# Designing a nanobody against an Erwinia ClpX zinc finger

The site on this target, a ClpX C4-type zinc finger family protein from Erwinia, posed a mixed chemical problem. A tryptophan and several aliphatic side chains lay among lysine and arginines, so a binder had to cover nonpolar surface while accommodating positive charge and exposed strand backbone.

Target sequence: MINSETKQWHCDFCKVSNREVARMIVARDGAAICNNCVAICMNTLIEEIQGEANLNCFSADSKQVKS

Starting nanobody: QVQLVESGGGLVQPGGSLRLSCAASGSISGVSDTGWYRQAPGKQRELVAHIDFRGDTYYADSVKGRFTISRDNAKNTVYLQMNSLKPEDTAVYYCNEDRGEPVGDLGVVLDGNESWGQGTQVTVSS

Predicted structure:
Amino acid sequence: MINSETKQWHCDFCKVSNREVARMIVARDGAAICNNCVAICMNTLIEEIQGEANLNCFSADSKQVKS
Amino acid sequence: QVQLVESGGGLVQPGGSLRLSCAASGSISGVSDTGWYRQAPGKQRELVAHIDFRGDTYYADSVKGRFTISRDNAKNTVYLQMNSLKPEDTAVYYCNEDRGEPVGDLGVVLDGNESWGQGTQVTVSS
């Protein structure tokens, strides 16, 4: 969000100013996210997707083994 | 790197007008958020007017109704029209920019490297 006093954009996740980070992505409605938070979010989602895929694969193998 | 040059300052009588220009040159690309700041002797630098990449404008209460910020993208220049000038407007005026590139139709990505001009003196006195 843009700060009403400084007119700098602040990340809506970590609250740092656009002047403190390499890149700030700002939507037209004023939502903002910095490059560091984008990286964290991306890595977190990749790890969860890979974890779900491994769990589903492991669960499928376990069901097939039952007799 | 973007280079900013302020111009248009000078000596003017109370009630007079000046138009400041902030011209950008060098490696110019994308869009910008631009602010005009001023600093009087013994005081902190203060934001006077701002125009963001959407075109939304902001003015400090002390200048609202007297100053107008505008942008000419073809000339890579932002203007500050200062009317009804008062002695308390005496200061060095600086422009400052954050540059960005469009992200499709959603918005922009702003560069973290801000640019400042060298300043232009405005003096309002009899």

All structures and binding outcomes here came from computation, not experiment. Residues are numbered sequentially along each chain, without an antibody scheme. Every mutation was in the nanobody, and each mutant was built on and compared with the baseline, the best design up to that point.

## 1. H50Y

His50 in CDR2 rested against the target's Lys7. Tyrosine there was predicted to be neutral, and the baseline stood. It kept that contact and reached target Ile2, while binder Asn96 lost its hydrogen bond to target Arg19. Either ring apparently suited the lysine.

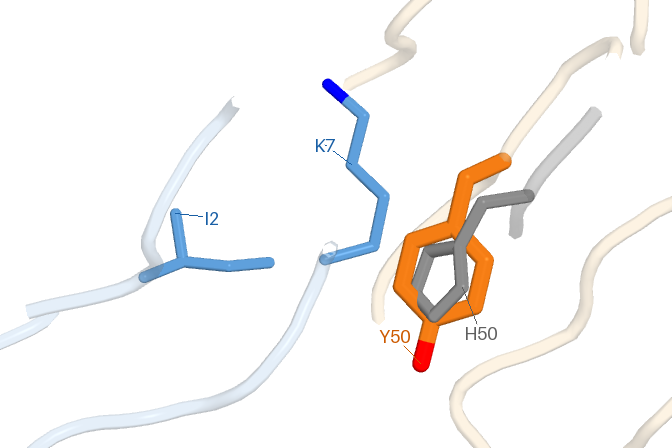
H50Y beside target Ile2 and Lys7, with the old side chain gray, the new one orange and target residues blue. These views use one predicted model apiece and draw its polar contacts as dashes; some don't hold up in repeat predictions, and the text doesn't count them.

## 2. G107L

Gly107 in CDR3 only grazed target Val26, Ala27 and Arg28. Predicted binding was weaker with leucine, which was dropped. Leu107 took over the backbone hydrogen bond to target Val26 from binder Val108, and binder Leu106 lost its own to target Arg28. The loop seemed to have slipped along the target strand without enough compensation.

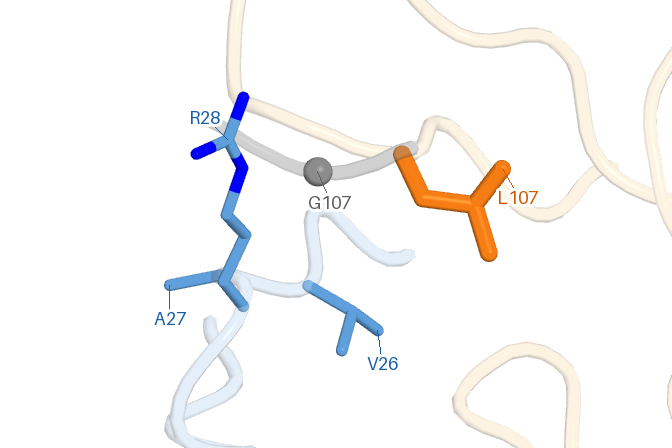
G107L with target Val26, Ala27 and Arg28.

## 3. D98G and L106Q

In CDR3, Asp98 hydrogen-bonded to target Asn18 and formed a salt bridge with Arg19, while Leu106 bonded backbone to backbone with target Arg28. The double mutant was a poorer predicted binder and was discarded. Gly98 made no lasting contact, and Gln106 merely brushed the target. Either loss could have been responsible.

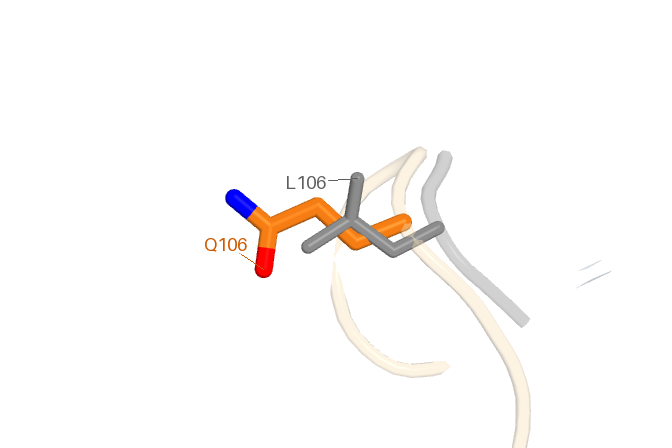
L106Q, with no target residue near enough to draw.

## 4. D98A and D111Y

These mutations replaced two CDR3 salt bridges, from Asp98 to target Arg19 and from Asp111 to target Arg23. Predicted binding was about the same, so neither was kept. Ala98 grazed target Asn18, and Tyr111 lay against Arg23. The bridges may have been dispensable, or tyrosine packing may have offset their loss.

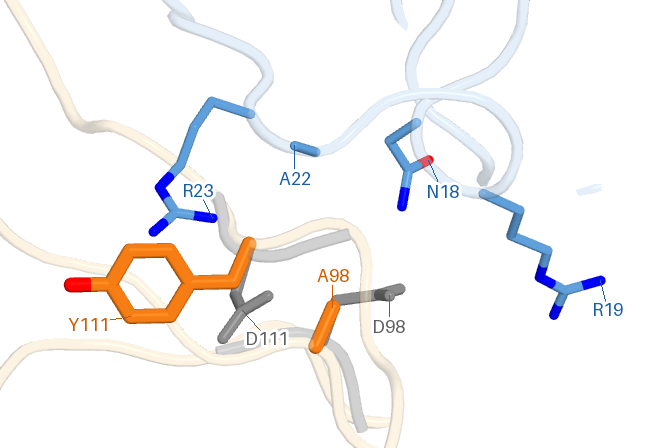
D98A and D111Y with target Asn18, Arg19, Ala22 and Arg23.

## 5. N96E

Asn96, at the base of CDR3, hydrogen-bonded to target Arg19. Glutamate was predicted to be deleterious and was not adopted. It formed a salt bridge with Arg19, but binder Leu106 and Val108 lost their backbone bonds to the target. The disturbed strand pairing may have outweighed the new charge pair.

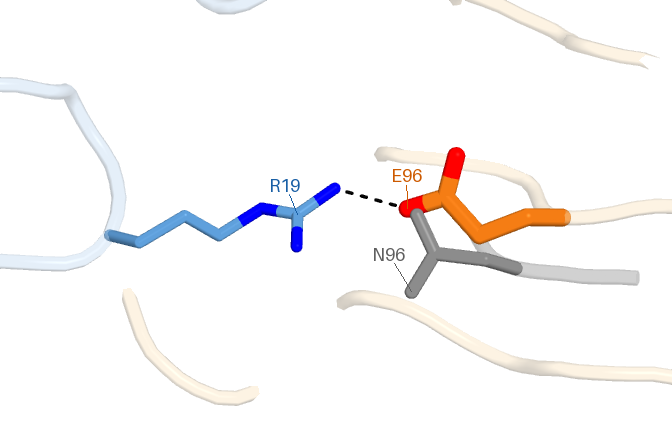
N96E with target Arg19.

## 6. D98Y

Asp98, which engaged target Asn18 and Arg19, was changed to tyrosine. The mutant was far less likely to bind, by the model, and was rejected. No reliable binding pose emerged. Since alanine had been tolerated alongside D111Y, the ring's bulk was a likelier cause than the missing charge.

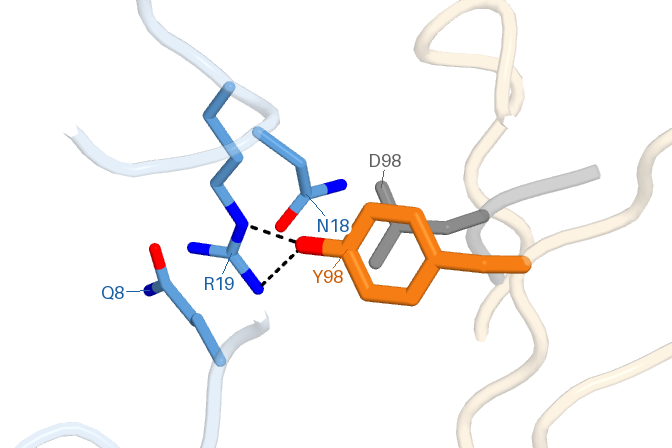
D98Y with target Gln8, Asn18 and Arg19.

## 7. F53E and G112L

Phe53 in CDR2 covered target Trp9 and Val26, and Gly112 in CDR3 made a backbone hydrogen bond to target Ala22. The predicted effect was strongly negative, leaving the baseline unchanged. The model could not place the binder with confidence. Charge on a nonpolar patch and crowding near the target backbone were both plausible, unseparated causes.

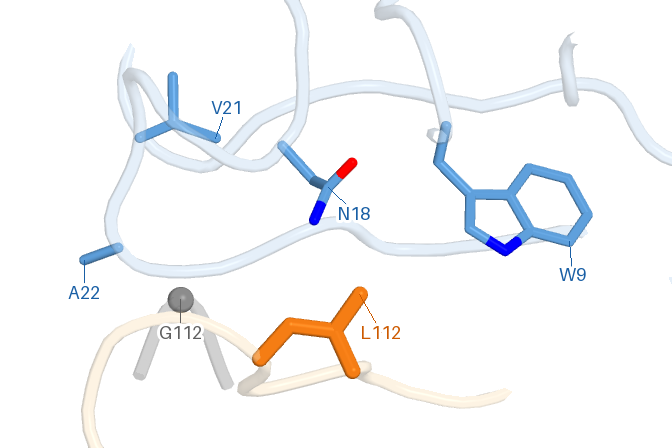
G112L with target Trp9, Asn18, Val21 and Ala22.

## 8. Y58D

Tyr58 in CDR2 leaned on target Lys7. Predicted binding was stronger with aspartate, and this mutant became the baseline. Asp58 still touched the lysine and added a salt bridge, which probably explained the gain. Elsewhere, binder Phe53 reached target Arg28, while binder Arg54 left target Trp9 and binder Asn96 lost its bond to target Arg19.

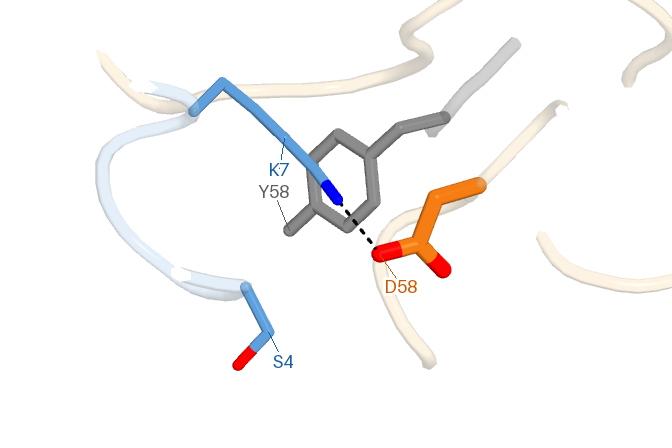
Y58D with target Ser4 and Lys7.

## 9. L106A

Leu106 held target Arg28 through a backbone hydrogen bond. Alanine gave a poorer predicted binder and was set aside. The bond survived, so the contacts did not explain the decline. A larger nonpolar side chain may have helped support the loop.

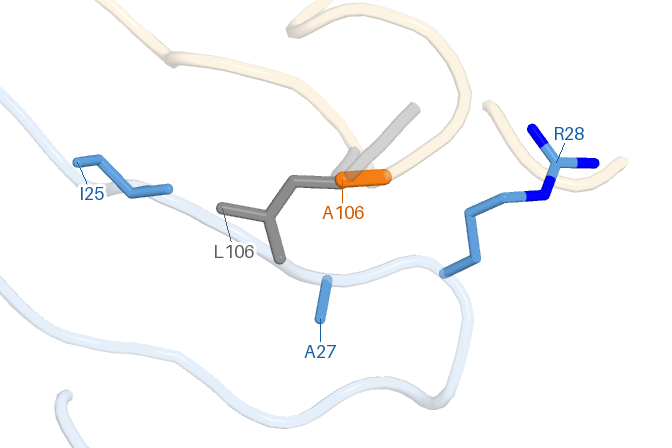
L106A with target Ile25, Ala27 and Arg28.

## 10. F53P

Phe53 now lay against target Trp9, Val26 and Arg28. Proline was predicted to be strongly deleterious and was dropped. The binder shifted, leaving Pro53 on target Trp9 and Gly30, and binder Leu47 and His50 came off target Lys7. Proline probably covered too little of the nonpolar patch and may have distorted CDR2.

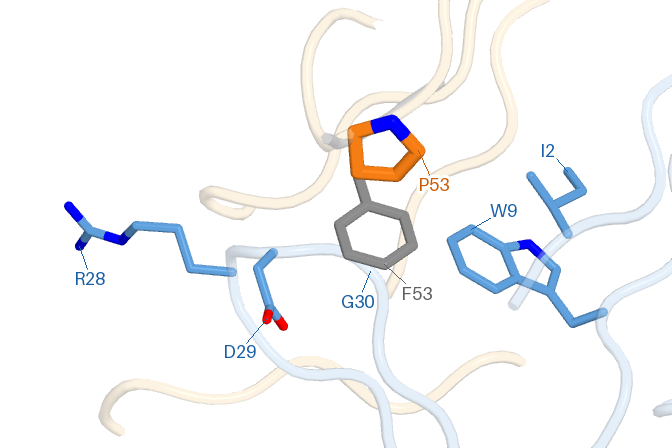
F53P with target Ile2, Trp9, Arg28, Asp29 and Gly30, the old binder overlaid on the new pose.

## 11. V109F and D111K

In CDR3, Val109 touched target Arg23 and Ile25, and Asp111 rested on Arg23. Together the mutations were predicted to be beneficial, and both entered the baseline.

Phe109 covered target Trp9 and Val26 and made a backbone bond to Met24, a role previously held by binder Leu110. Lys111 lay against target Val21 and Ala22, bonding to the latter's backbone. Binder Gly107 now paired with target Val26, and binder Leu106 settled on target Ile25 and Ala27. The loop had evidently slid by one residue, this time putting an aromatic ring on the nonpolar patch. Neither mutation could be credited alone.

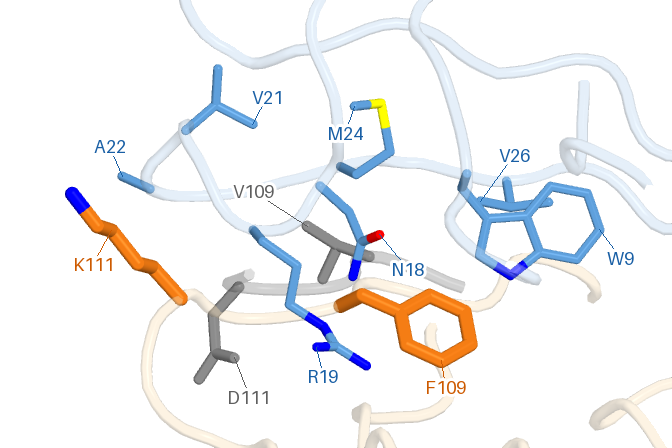
V109F and D111K with target Trp9, Asn18, Arg19, Val21, Ala22, Met24 and Val26, the old binder overlaid on the new pose.

## 12. D33F

Asp33 in CDR1 hydrogen-bonded to target Trp9. Predicted binding was much weaker with phenylalanine, which was rejected. Phe33 touched target Ile2 and Trp9, but binder Phe109 lost Trp9, and binder His50 and Asp58 lost their packing on target Lys7. The ring could not replace the hydrogen bond and probably crowded its neighbors.

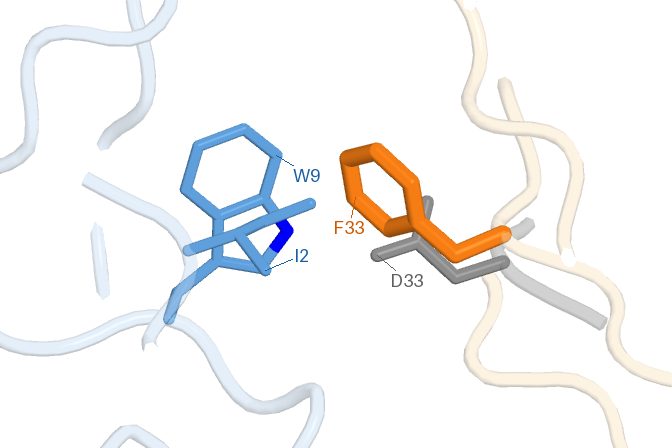
D33F with target Ile2 and Trp9.

## 13. E114I

Glu114, late in CDR3, lay along target Arg19. Isoleucine was predicted to be neutral, so glutamate stayed. Ile114 also rested on Arg19, and binder Lys111 reached target Glu20. Contact with the arginine's side chain apparently sufficed without a negative charge.

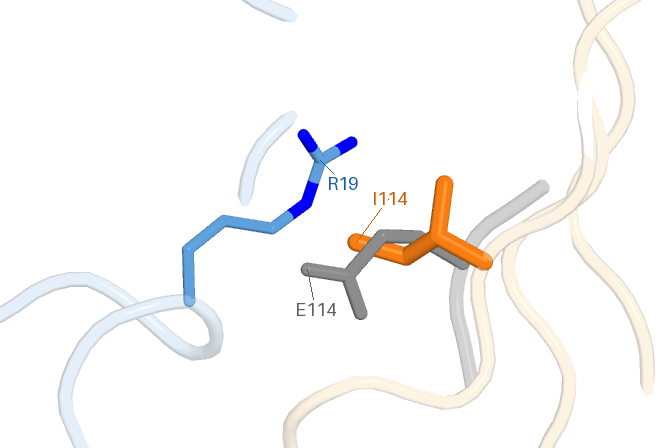
E114I with target Arg19.

## 14. G100L

Gly100 in CDR3 had no consistent contact with the target. The leucine mutant was more likely to bind, by the model, and became the baseline. Leu100 only skimmed target Val26, while binder Arg54 returned to target Trp9. These small changes did not clearly explain the gain, though replacing glycine may have steadied the loop.

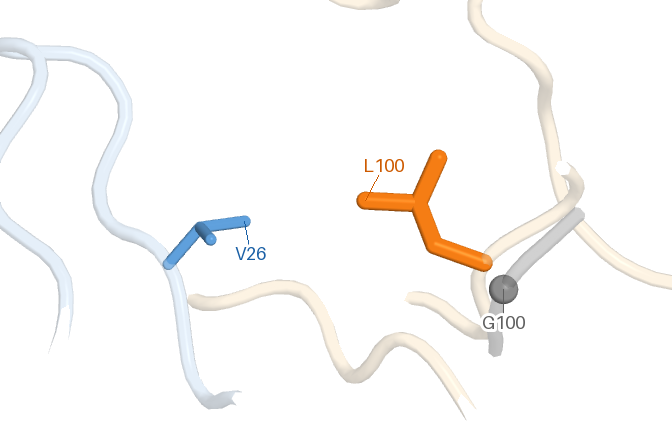
G100L with target Val26.

## 15. L106Q

Leu106, now seated on target Ile25 and Ala27, was changed to glutamine alone. The predicted effect was strongly negative, and leucine stayed. Gln106 made no stable contact, the binder moved, and its Arg54 lost target Trp9 and Arg28. A polar amide seemed ill suited to this aliphatic surface.

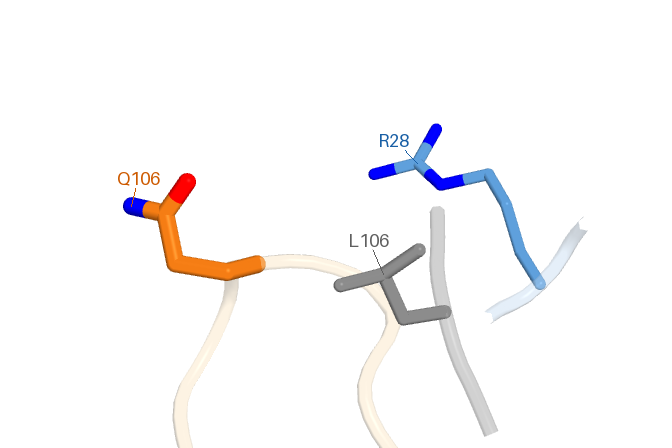
L106Q with target Arg28, the old binder overlaid on the new pose.

## 16. G107F

Gly107 paired with the backbone of target Val26. Phenylalanine left predicted binding essentially unchanged and was not retained. It preserved the bond and leaned on target Arg28. Unlike the earlier leucine, it entered a loop that had already slid, which may explain why its bulk was tolerated.

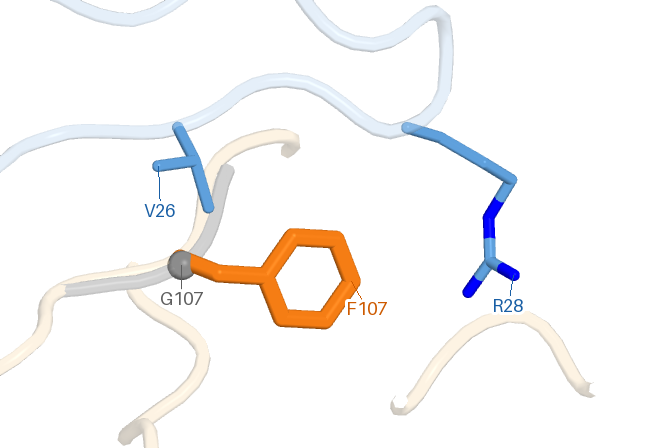
G107F with target Val26 and Arg28.

## 17. L106F

Leu106, on target Ile25 and Ala27, became phenylalanine. This mutation was predicted to be neutral, and the baseline stood. Phe106 kept both contacts and added target Val26. Taken with the alanine and glutamine mutants, this suggested that size and nonpolar character mattered more than exact shape.

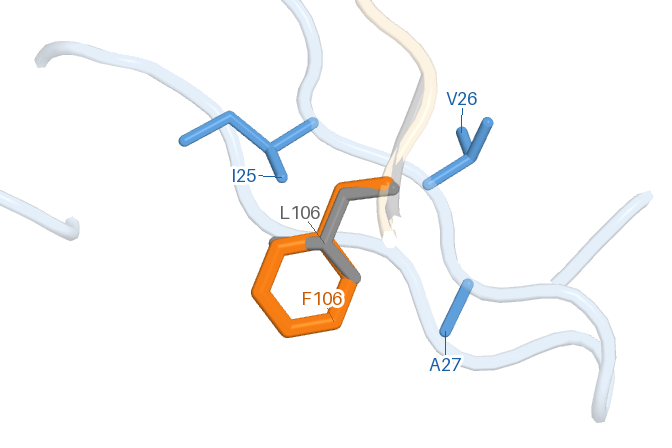
L106F with target Ile25, Val26 and Ala27.

## 18. F109V and E114N

Phe109 covered target Trp9 and Val26, and Glu114 formed a salt bridge with target Arg19. The pair gave a poorer predicted binder and was discarded. Val109 kept Val26 and the backbone bond to target Met24, but traded Trp9 for Asn18. Asn114 touched Arg19 without a bridge. Because E114I had been tolerated, losing the ring was the likelier cause, though it was not tested alone.

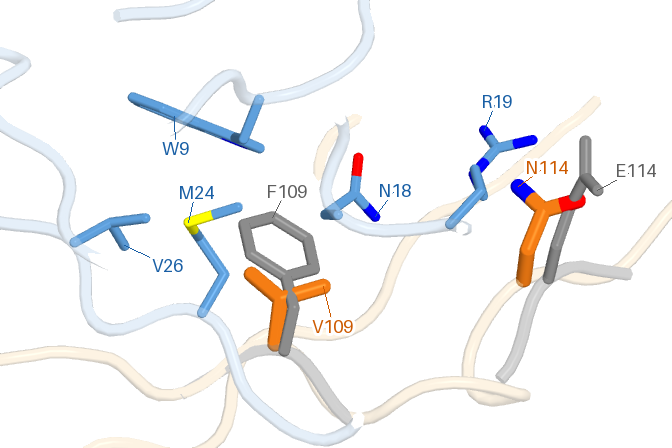
F109V and E114N with target Trp9, Asn18, Arg19, Met24 and Val26.

## 19. V108F

Val108 in CDR3 rested on target Arg23. Predicted binding was far weaker with phenylalanine, which was not kept. Phe108 lay on target Ile25 and Ala27 instead, the pose changed, and binder Arg54 lost target Trp9 and Arg28. The ring may have competed for the surface used by binder Leu106.

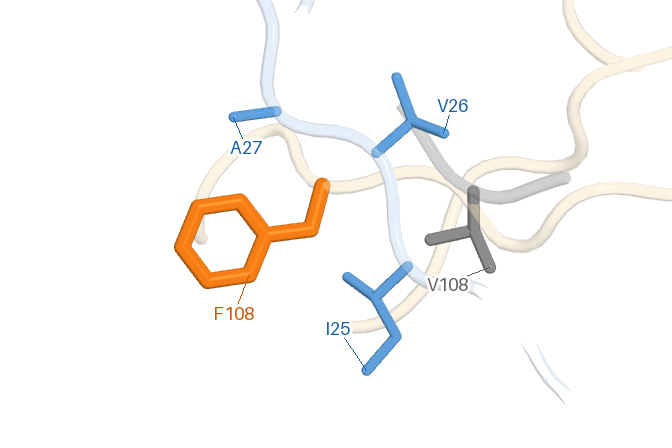
V108F with target Ile25, Val26 and Ala27, the old binder overlaid on the new pose.

## The final design

Mutant 14 was the best overall, carrying Y58D, G100L, V109F and D111K. It was a far better predicted binder than the starting nanobody, with a confidently modelled interface.

Final sequence: QVQLVESGGGLVQPGGSLRLSCAASGSISGVSDTGWYRQAPGKQRELVAHIDFRGDTDYADSVKGRFTISRDNAKNTVYLQMNSLKPEDTAVYYCNEDRLEPVGDLGVFLKGNESWGQGTQVTVSS

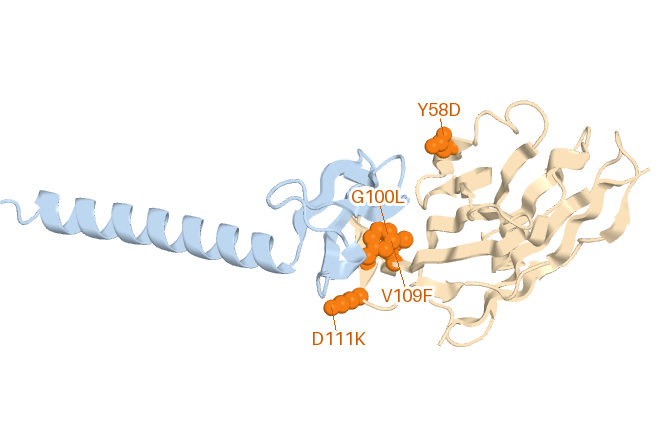
The final complex, with the target pale blue, the binder pale orange and the mutated side chains as orange spheres.

## What the predictions favored

The predictions favored a CDR3 paired with the target strand, with binder residues 107, 109 and 111 bonded to the backbones of target Val26, Met24 and Ala22. Target Trp9 and Val26 were best covered by aromatic rings at binder 53 and 109, with binder Asp33 hydrogen-bonding to the tryptophan and binder Arg54 bridging it and target Arg28. Binder 106 needed a large nonpolar side chain over target Ile25 and Ala27, and leucine was preferred to glycine at binder 100.

Negative charge helped at binder 58, opposite target Lys7. Near target Arg19 it appeared optional at binder 98 and 114 and was unfavorable at 96. The predictions argued against bulky rings at binder 33, 98 and 108, proline at 53, and small or polar residues at 106. An added contact was not enough when it came at the expense of the strand pairing or the packing around target Trp9.